A phenylalanine on a helix of the target, a bacterial DUF2252 domain-containing protein, sat in the middle of the site modelled for this 91-residue minibinder. Around it lay loops offering prolines, backbone hydrogen-bonding groups and several basic side chains. The structures and outcomes here are all computational, so each verdict came from a modelled interface and none from an experiment.

Target sequence: MGSITASVKRYEVWLEEQLGRQLVQADLDRKHRRMEESDFLFLRATCFRWAETAHELCPGLMGAPRVVSVGDAHIGNFGLWRDAEGRLIWGVNDFDEAAETPYALDLVRLAASALLARGRDRSVALDEISAAILGGYVEGLRAPAAFVLERRHLWLRDLVLASDEERERFWSALEQLPHASAPRAYREVLAAAMPDSDLAVVTVRRVAGLGSLGRPRWVGLADWHGGPVAREAKPLLPSAWSLIQGGDRKMRFAEIAFSKYRIADPWLKPRKGIVVRRLAPNSRKLDFPALADPGLMRRLLTAMGAELANLHSARRSRARAIAEDLEARKPAWLRDAAGRVAEATRQDRVAWRARR

Starting binder: GMEEMVDNALAAAKTIKDHPLYEEANRLLRKARRAARKYDRTGDEKYAREALRLLLEAFALLESSKTPHIHVLSMRTYAILEIYFPDHLPR

The binder met the target mainly through its fourth helix. There, His71 and Met75 rested against that phenylalanine, the target's Phe258, while Arg76 hydrogen-bonded to its backbone. Each round was built on the baseline, the best design up to that point, and compared with it.

Round 1 tried F59Q/H71Y/R91Q, and predicted binding was reduced. The binder's His71 had touched the target's Phe258, Pro266 and Lys269 and hydrogen-bonded to the backbone of Pro266 and Leu268. Tyrosine kept only the packing against Pro266. Binder positions 59 and 91 merely grazed the target before and after, making the larger ring at 71 the likeliest cause.

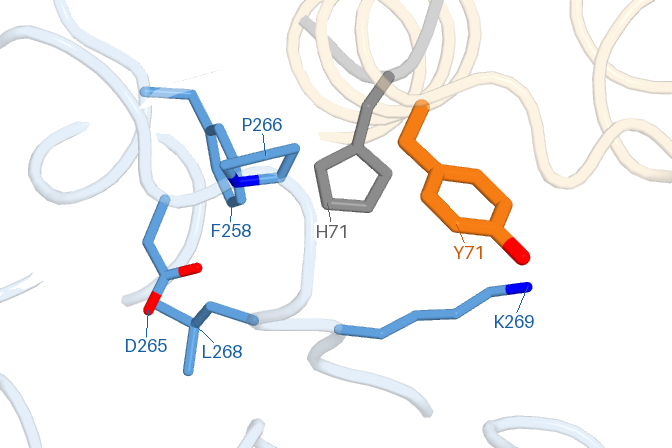
H71Y near the target's Phe258, Pro266 and Leu268, with the old side chain in gray, the new one in orange and target residues in blue. The close-ups each come from a single predicted structure, whose polar contacts are dashed; the discussion ignores those that don't recur across predictions.

In round 2, E4L/H69Y/Y78I was strongly disfavored by the calculation. The binder's Glu4 had formed a salt bridge with the target's Arg315, His69 had hydrogen-bonded to Glu85, and Tyr78 had lain against Pro270 and Arg271. The variant could not be placed reliably on the target, so the damage could not be traced to any one substitution.

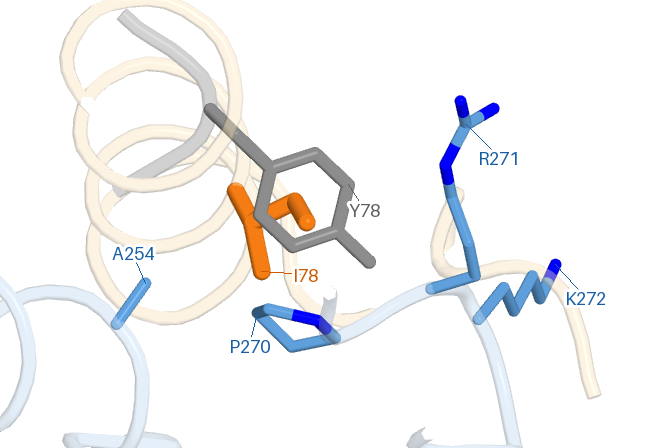
Y78I beside the target's Pro270, Arg271 and Lys272, with the variant overlaid on the earlier pose.

Round 3 made R91Q alone and left predicted binding essentially unchanged. The binder's last residue went from brushing the target's Arg271 to hydrogen-bonding with it through its own backbone, which requires no particular side chain. This suggested that round 1 had suffered from its other substitutions. The starting design remained the baseline.

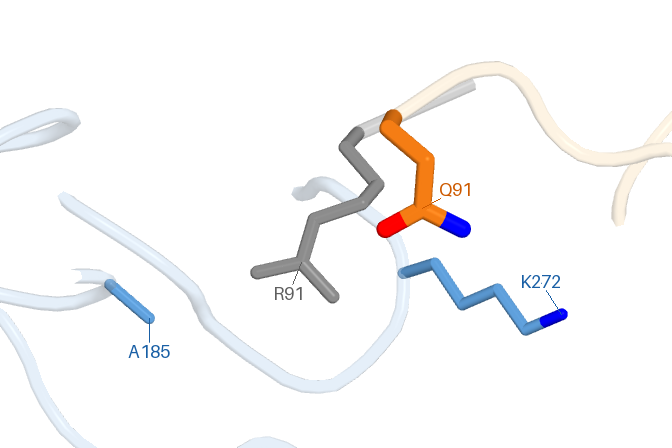
R91Q with the target's Ala185 and Lys272.

M75W/R76E, in round 4, underperformed badly in silico. Both original side chains had engaged the target's Phe258 from the fourth helix, and the variant had no dependable pose. Tryptophan may have been too bulky for the space methionine filled, and glutamate cannot donate a hydrogen bond to a backbone carbonyl as arginine can.

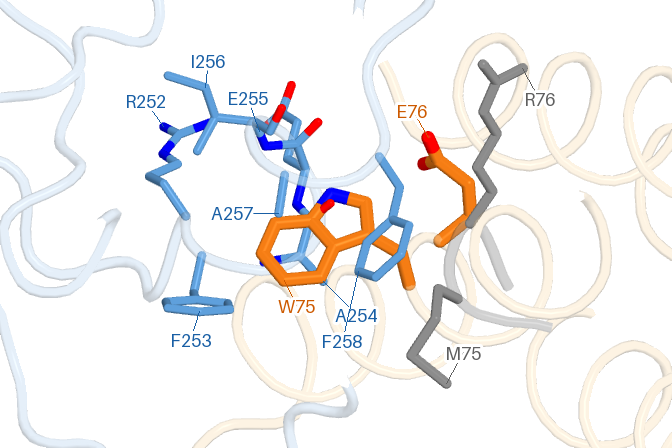
M75W/R76E overlaid on the earlier pose, along the target's Arg252 to Phe258.

Round 5 introduced P90E, and the predicted effect was positive. In the binder's tail, Pro90 had hardly reached the target, whereas glutamate formed a salt bridge with the target's Lys272. That charge pairing plausibly helped, although other contacts moved too. The binder's Asn8 picked up the target's Phe258 backbone and Lys260, while its Glu63 lost a salt bridge to Lys269. This variant became the baseline.

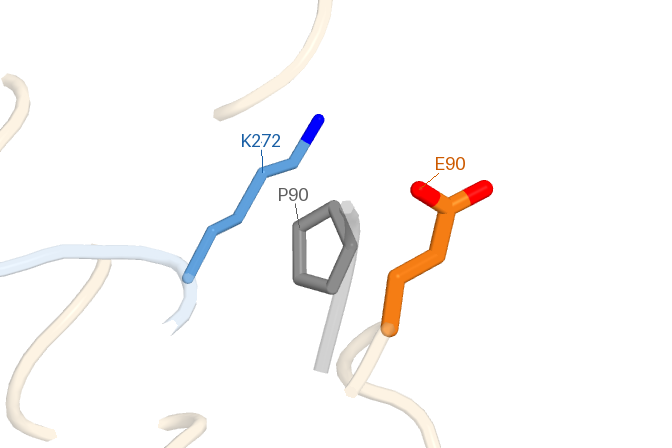
P90E and the target's Lys272, with the old binder overlaid on the new pose.

With N8D in round 6, the predicted effect was about neutral. On the binder's first helix, aspartate stayed against the target's Lys260 but traded asparagine's hydrogen bond to the Phe258 backbone for a salt bridge with Arg315. Gain and loss may have cancelled, and the substitution was not kept.

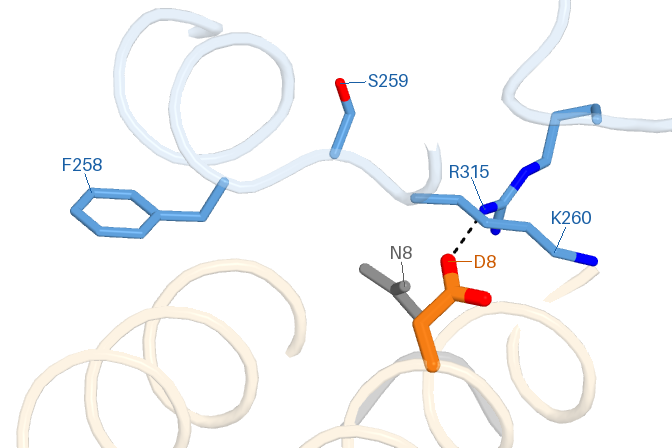
N8D among the target's Phe258, Lys260 and Arg315.

Round 7 combined E4Q/M5R/R76W and was predicted to bind far worse. The binder's Gln4 let go of the target's Arg315 and Arg316. Its Arg5 paired with the target's Glu255 but brought a positive charge close to Arg315. Its Trp76 lay against Phe258 and Ser259 without arginine's hydrogen bonds to their backbone, and Asn8 lost its contacts as well. Any of these changes could have contributed.

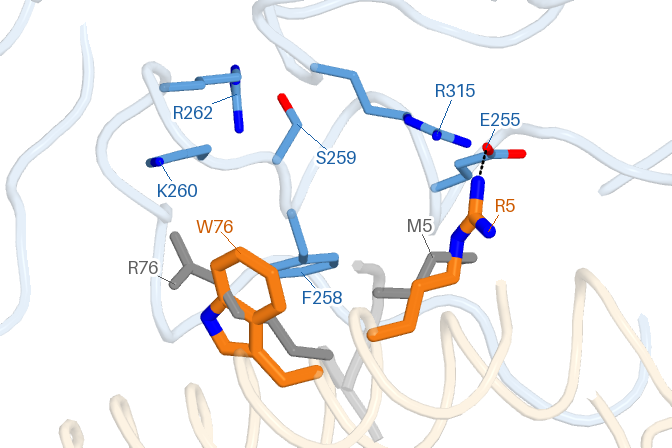
R76W and M5R near the target's Glu255, Phe258, Ser259 and Arg315.

Round 8 tested R76T by itself, and the calculation disfavored it. Where arginine had hydrogen-bonded to the backbone of the target's Phe258 and Ser259, threonine only skimmed Phe258. Threonine can donate a hydrogen bond, but it was probably too short to do so across this gap.

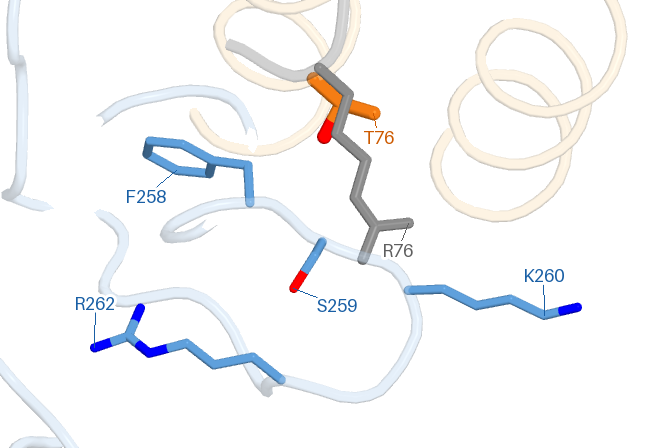
R76T with the target's Phe258, Ser259, Lys260 and Arg262.

For N8E/H71Y in round 9, the predicted effect was negative. The binder's Glu8 made the same trade as aspartate had, gaining the target's Arg315 and losing the Phe258 backbone. Tyr71 preserved histidine's contacts this time, but the binder's Met5 and Ile83 came away from the target's Glu255 and Arg252, respectively. The contacts did not clearly explain the decline.

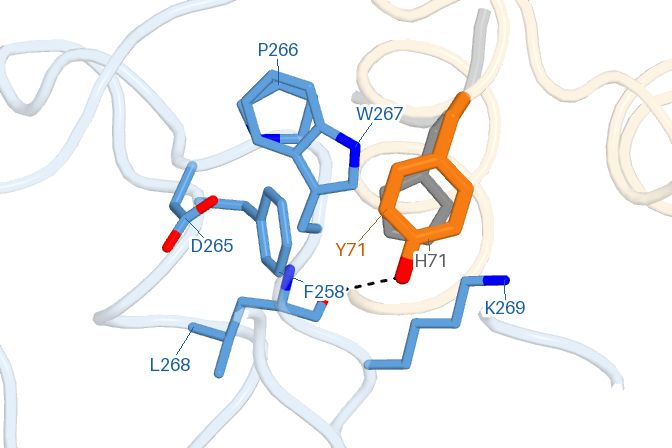
H71Y beside the target's Pro266, Trp267, Leu268 and Lys269.

Round 10 brought I83E/R91D, which underperformed in silico. Near the end of the binder's fourth helix, Ile83 had nestled against the target's Lys250, Arg252 and Glu255. Glutamate formed salt bridges with Lys250, Arg252 and Arg315, but also sat near the negative Glu255. Repulsion and the cost of stripping water from a charge may have outweighed those pairings, though the binder's Asp91 also made no stable contact.

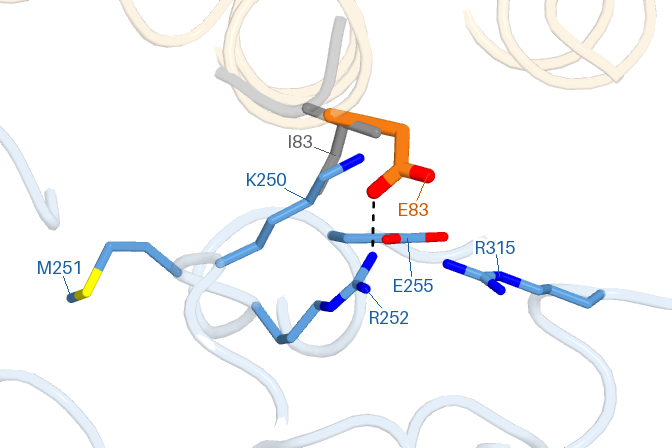
I83E among the target's Lys250, Arg252, Glu255 and Arg315.

Round 11 paired R76K/I83A, and predicted binding improved. Lysine, long and positive like arginine, kept the hydrogen bond to the target's Phe258 backbone. Alanine gave up isoleucine's packing but retained a backbone hydrogen bond to the target's Lys250. Next door, the binder's Glu82 gained contact with the target's Arg252 and hydrogen bonds to the backbone of Phe253 and Ala254. A smaller neighbor may have let it settle in, although neither substitution was tested alone. Both entered the baseline.

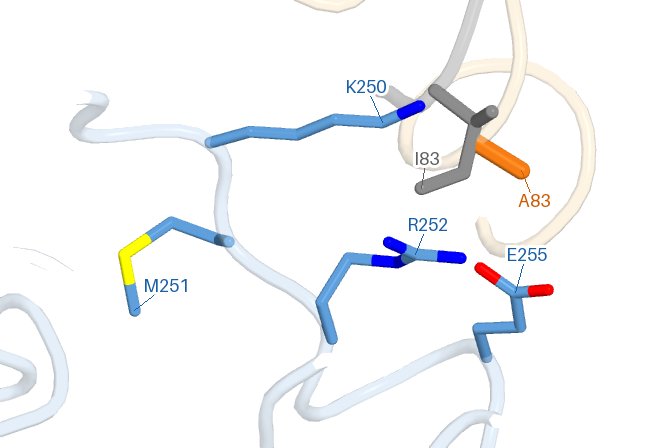
I83A with the target's Lys250, Met251, Arg252 and Glu255.

In round 12, H71M/E90P/R91E was favored by the calculation. Methionine dropped histidine's hydrogen bond to the target's Leu268 and lay against Pro266 and Trp267, a plausible fit for a flexible, nonpolar chain. The binder's Glu90 had by now drifted almost out of contact. The restored Pro90 and new Glu91 used their backbones to hydrogen-bond with the target's Arg271 and Lys272, respectively. The credit could not be divided, and all three were carried forward.

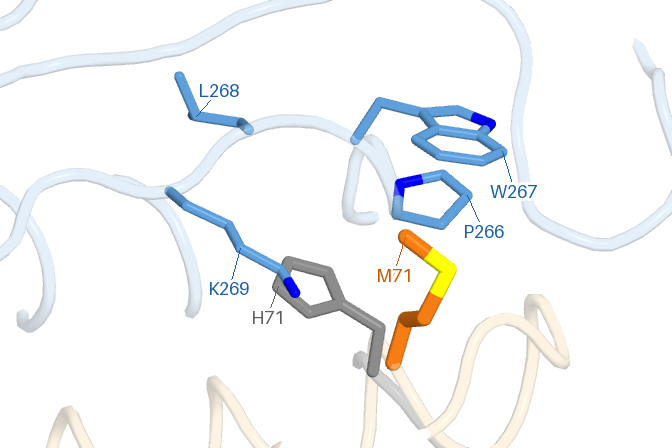
H71M against the target's Pro266 to Lys269.

E4Y/M71F/E82L followed in round 13, with a large negative predicted effect. The binder's Glu82 had hydrogen-bonded to the backbone of the target's Ala254 and Glu255, which leucine's side chain cannot do, and only its contact with Met251 survived. That loss was a plausible cause. However, the binder's Phe71 also shifted off the target's Trp267 toward Leu268 and Lys269, and its Tyr4 added packing against Ala314 and Arg315.

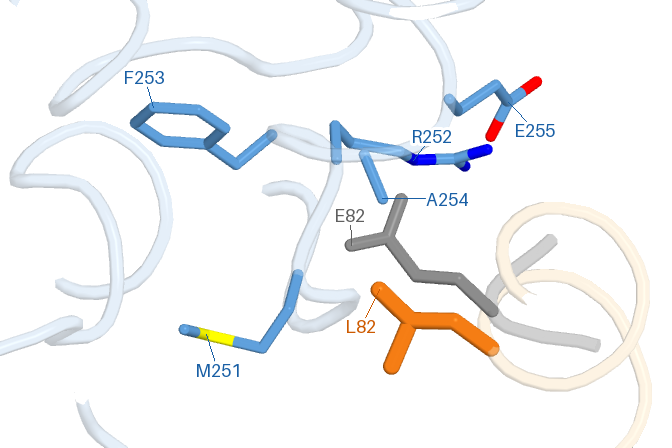
E82L alongside the target's Met251 to Glu255.

Round 14 tried A79Y/Y84K/P86D, and predicted binding was sharply reduced. The binder's small Ala79 had sat against the target's Ala254. Tyrosine there added a hydrogen bond to Glu255, but the whole binder shifted, perhaps to accommodate the ring. Its Lys84 lost tyrosine's hydrogen bond to the target's Arg315, and its Asp86 lost proline's contact with Lys250. The baseline stood.

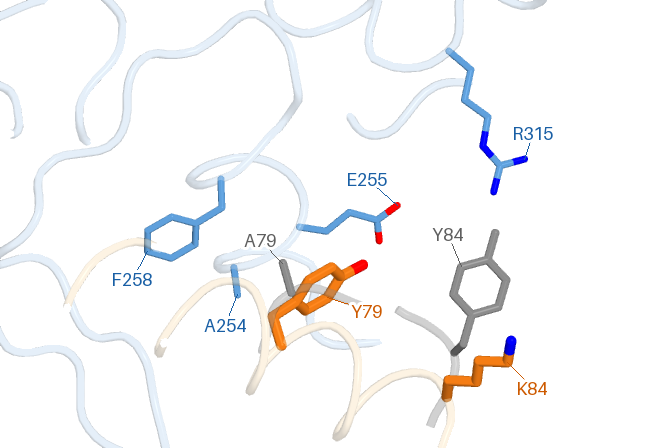
A79Y and Y84K near the target's Ala254, Glu255, Phe258 and Arg315.

The best design overall came from round 12. It differed from the start by H71M/R76K/I83A/R91E and was predicted to bind far better, with a confidently modelled interface.

Final binder: GMEEMVDNALAAAKTIKDHPLYEEANRLLRKARRAARKYDRTGDEKYAREALRLLLEAFALLESSKTPHIMVLSMKTYAILEAYFPDHLPE

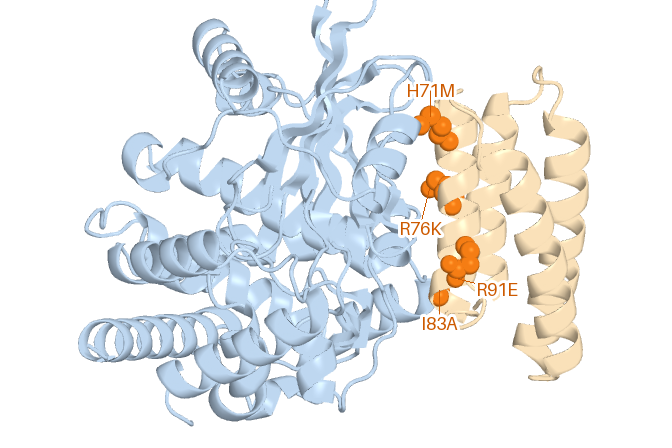
The final complex, with the target in pale blue, the binder in pale orange and side chains that differ from the start as orange spheres.

For this target, the predictions favored a binder whose fourth helix combined nonpolar packing with hydrogen bonds to the target's backbone. The clearest case was binder position 76, where a long, positive arginine or lysine reached the target's Phe258 backbone and threonine fell short. Evidence from grouped substitutions supported flexible methionines at 71 and 75, tyrosine at 78, small alanines at 79 and 83, and a glutamate at 82 to engage the target's backbone around Ala254. At the edges, the binder's Asn8, His69 and Tyr84 added hydrogen bonds, and an acidic tail residue near the target's Lys272 featured in favored designs, though not every such variant gained.

The calculations argued against variants with larger aromatic rings at binder positions 71, 75, 76 or 79, leucine at 82, or glutamate at 76 or 83. New salt bridges alone were a poor guide to predicted binding, especially when they replaced a hydrogen bond to the backbone or put like charges side by side.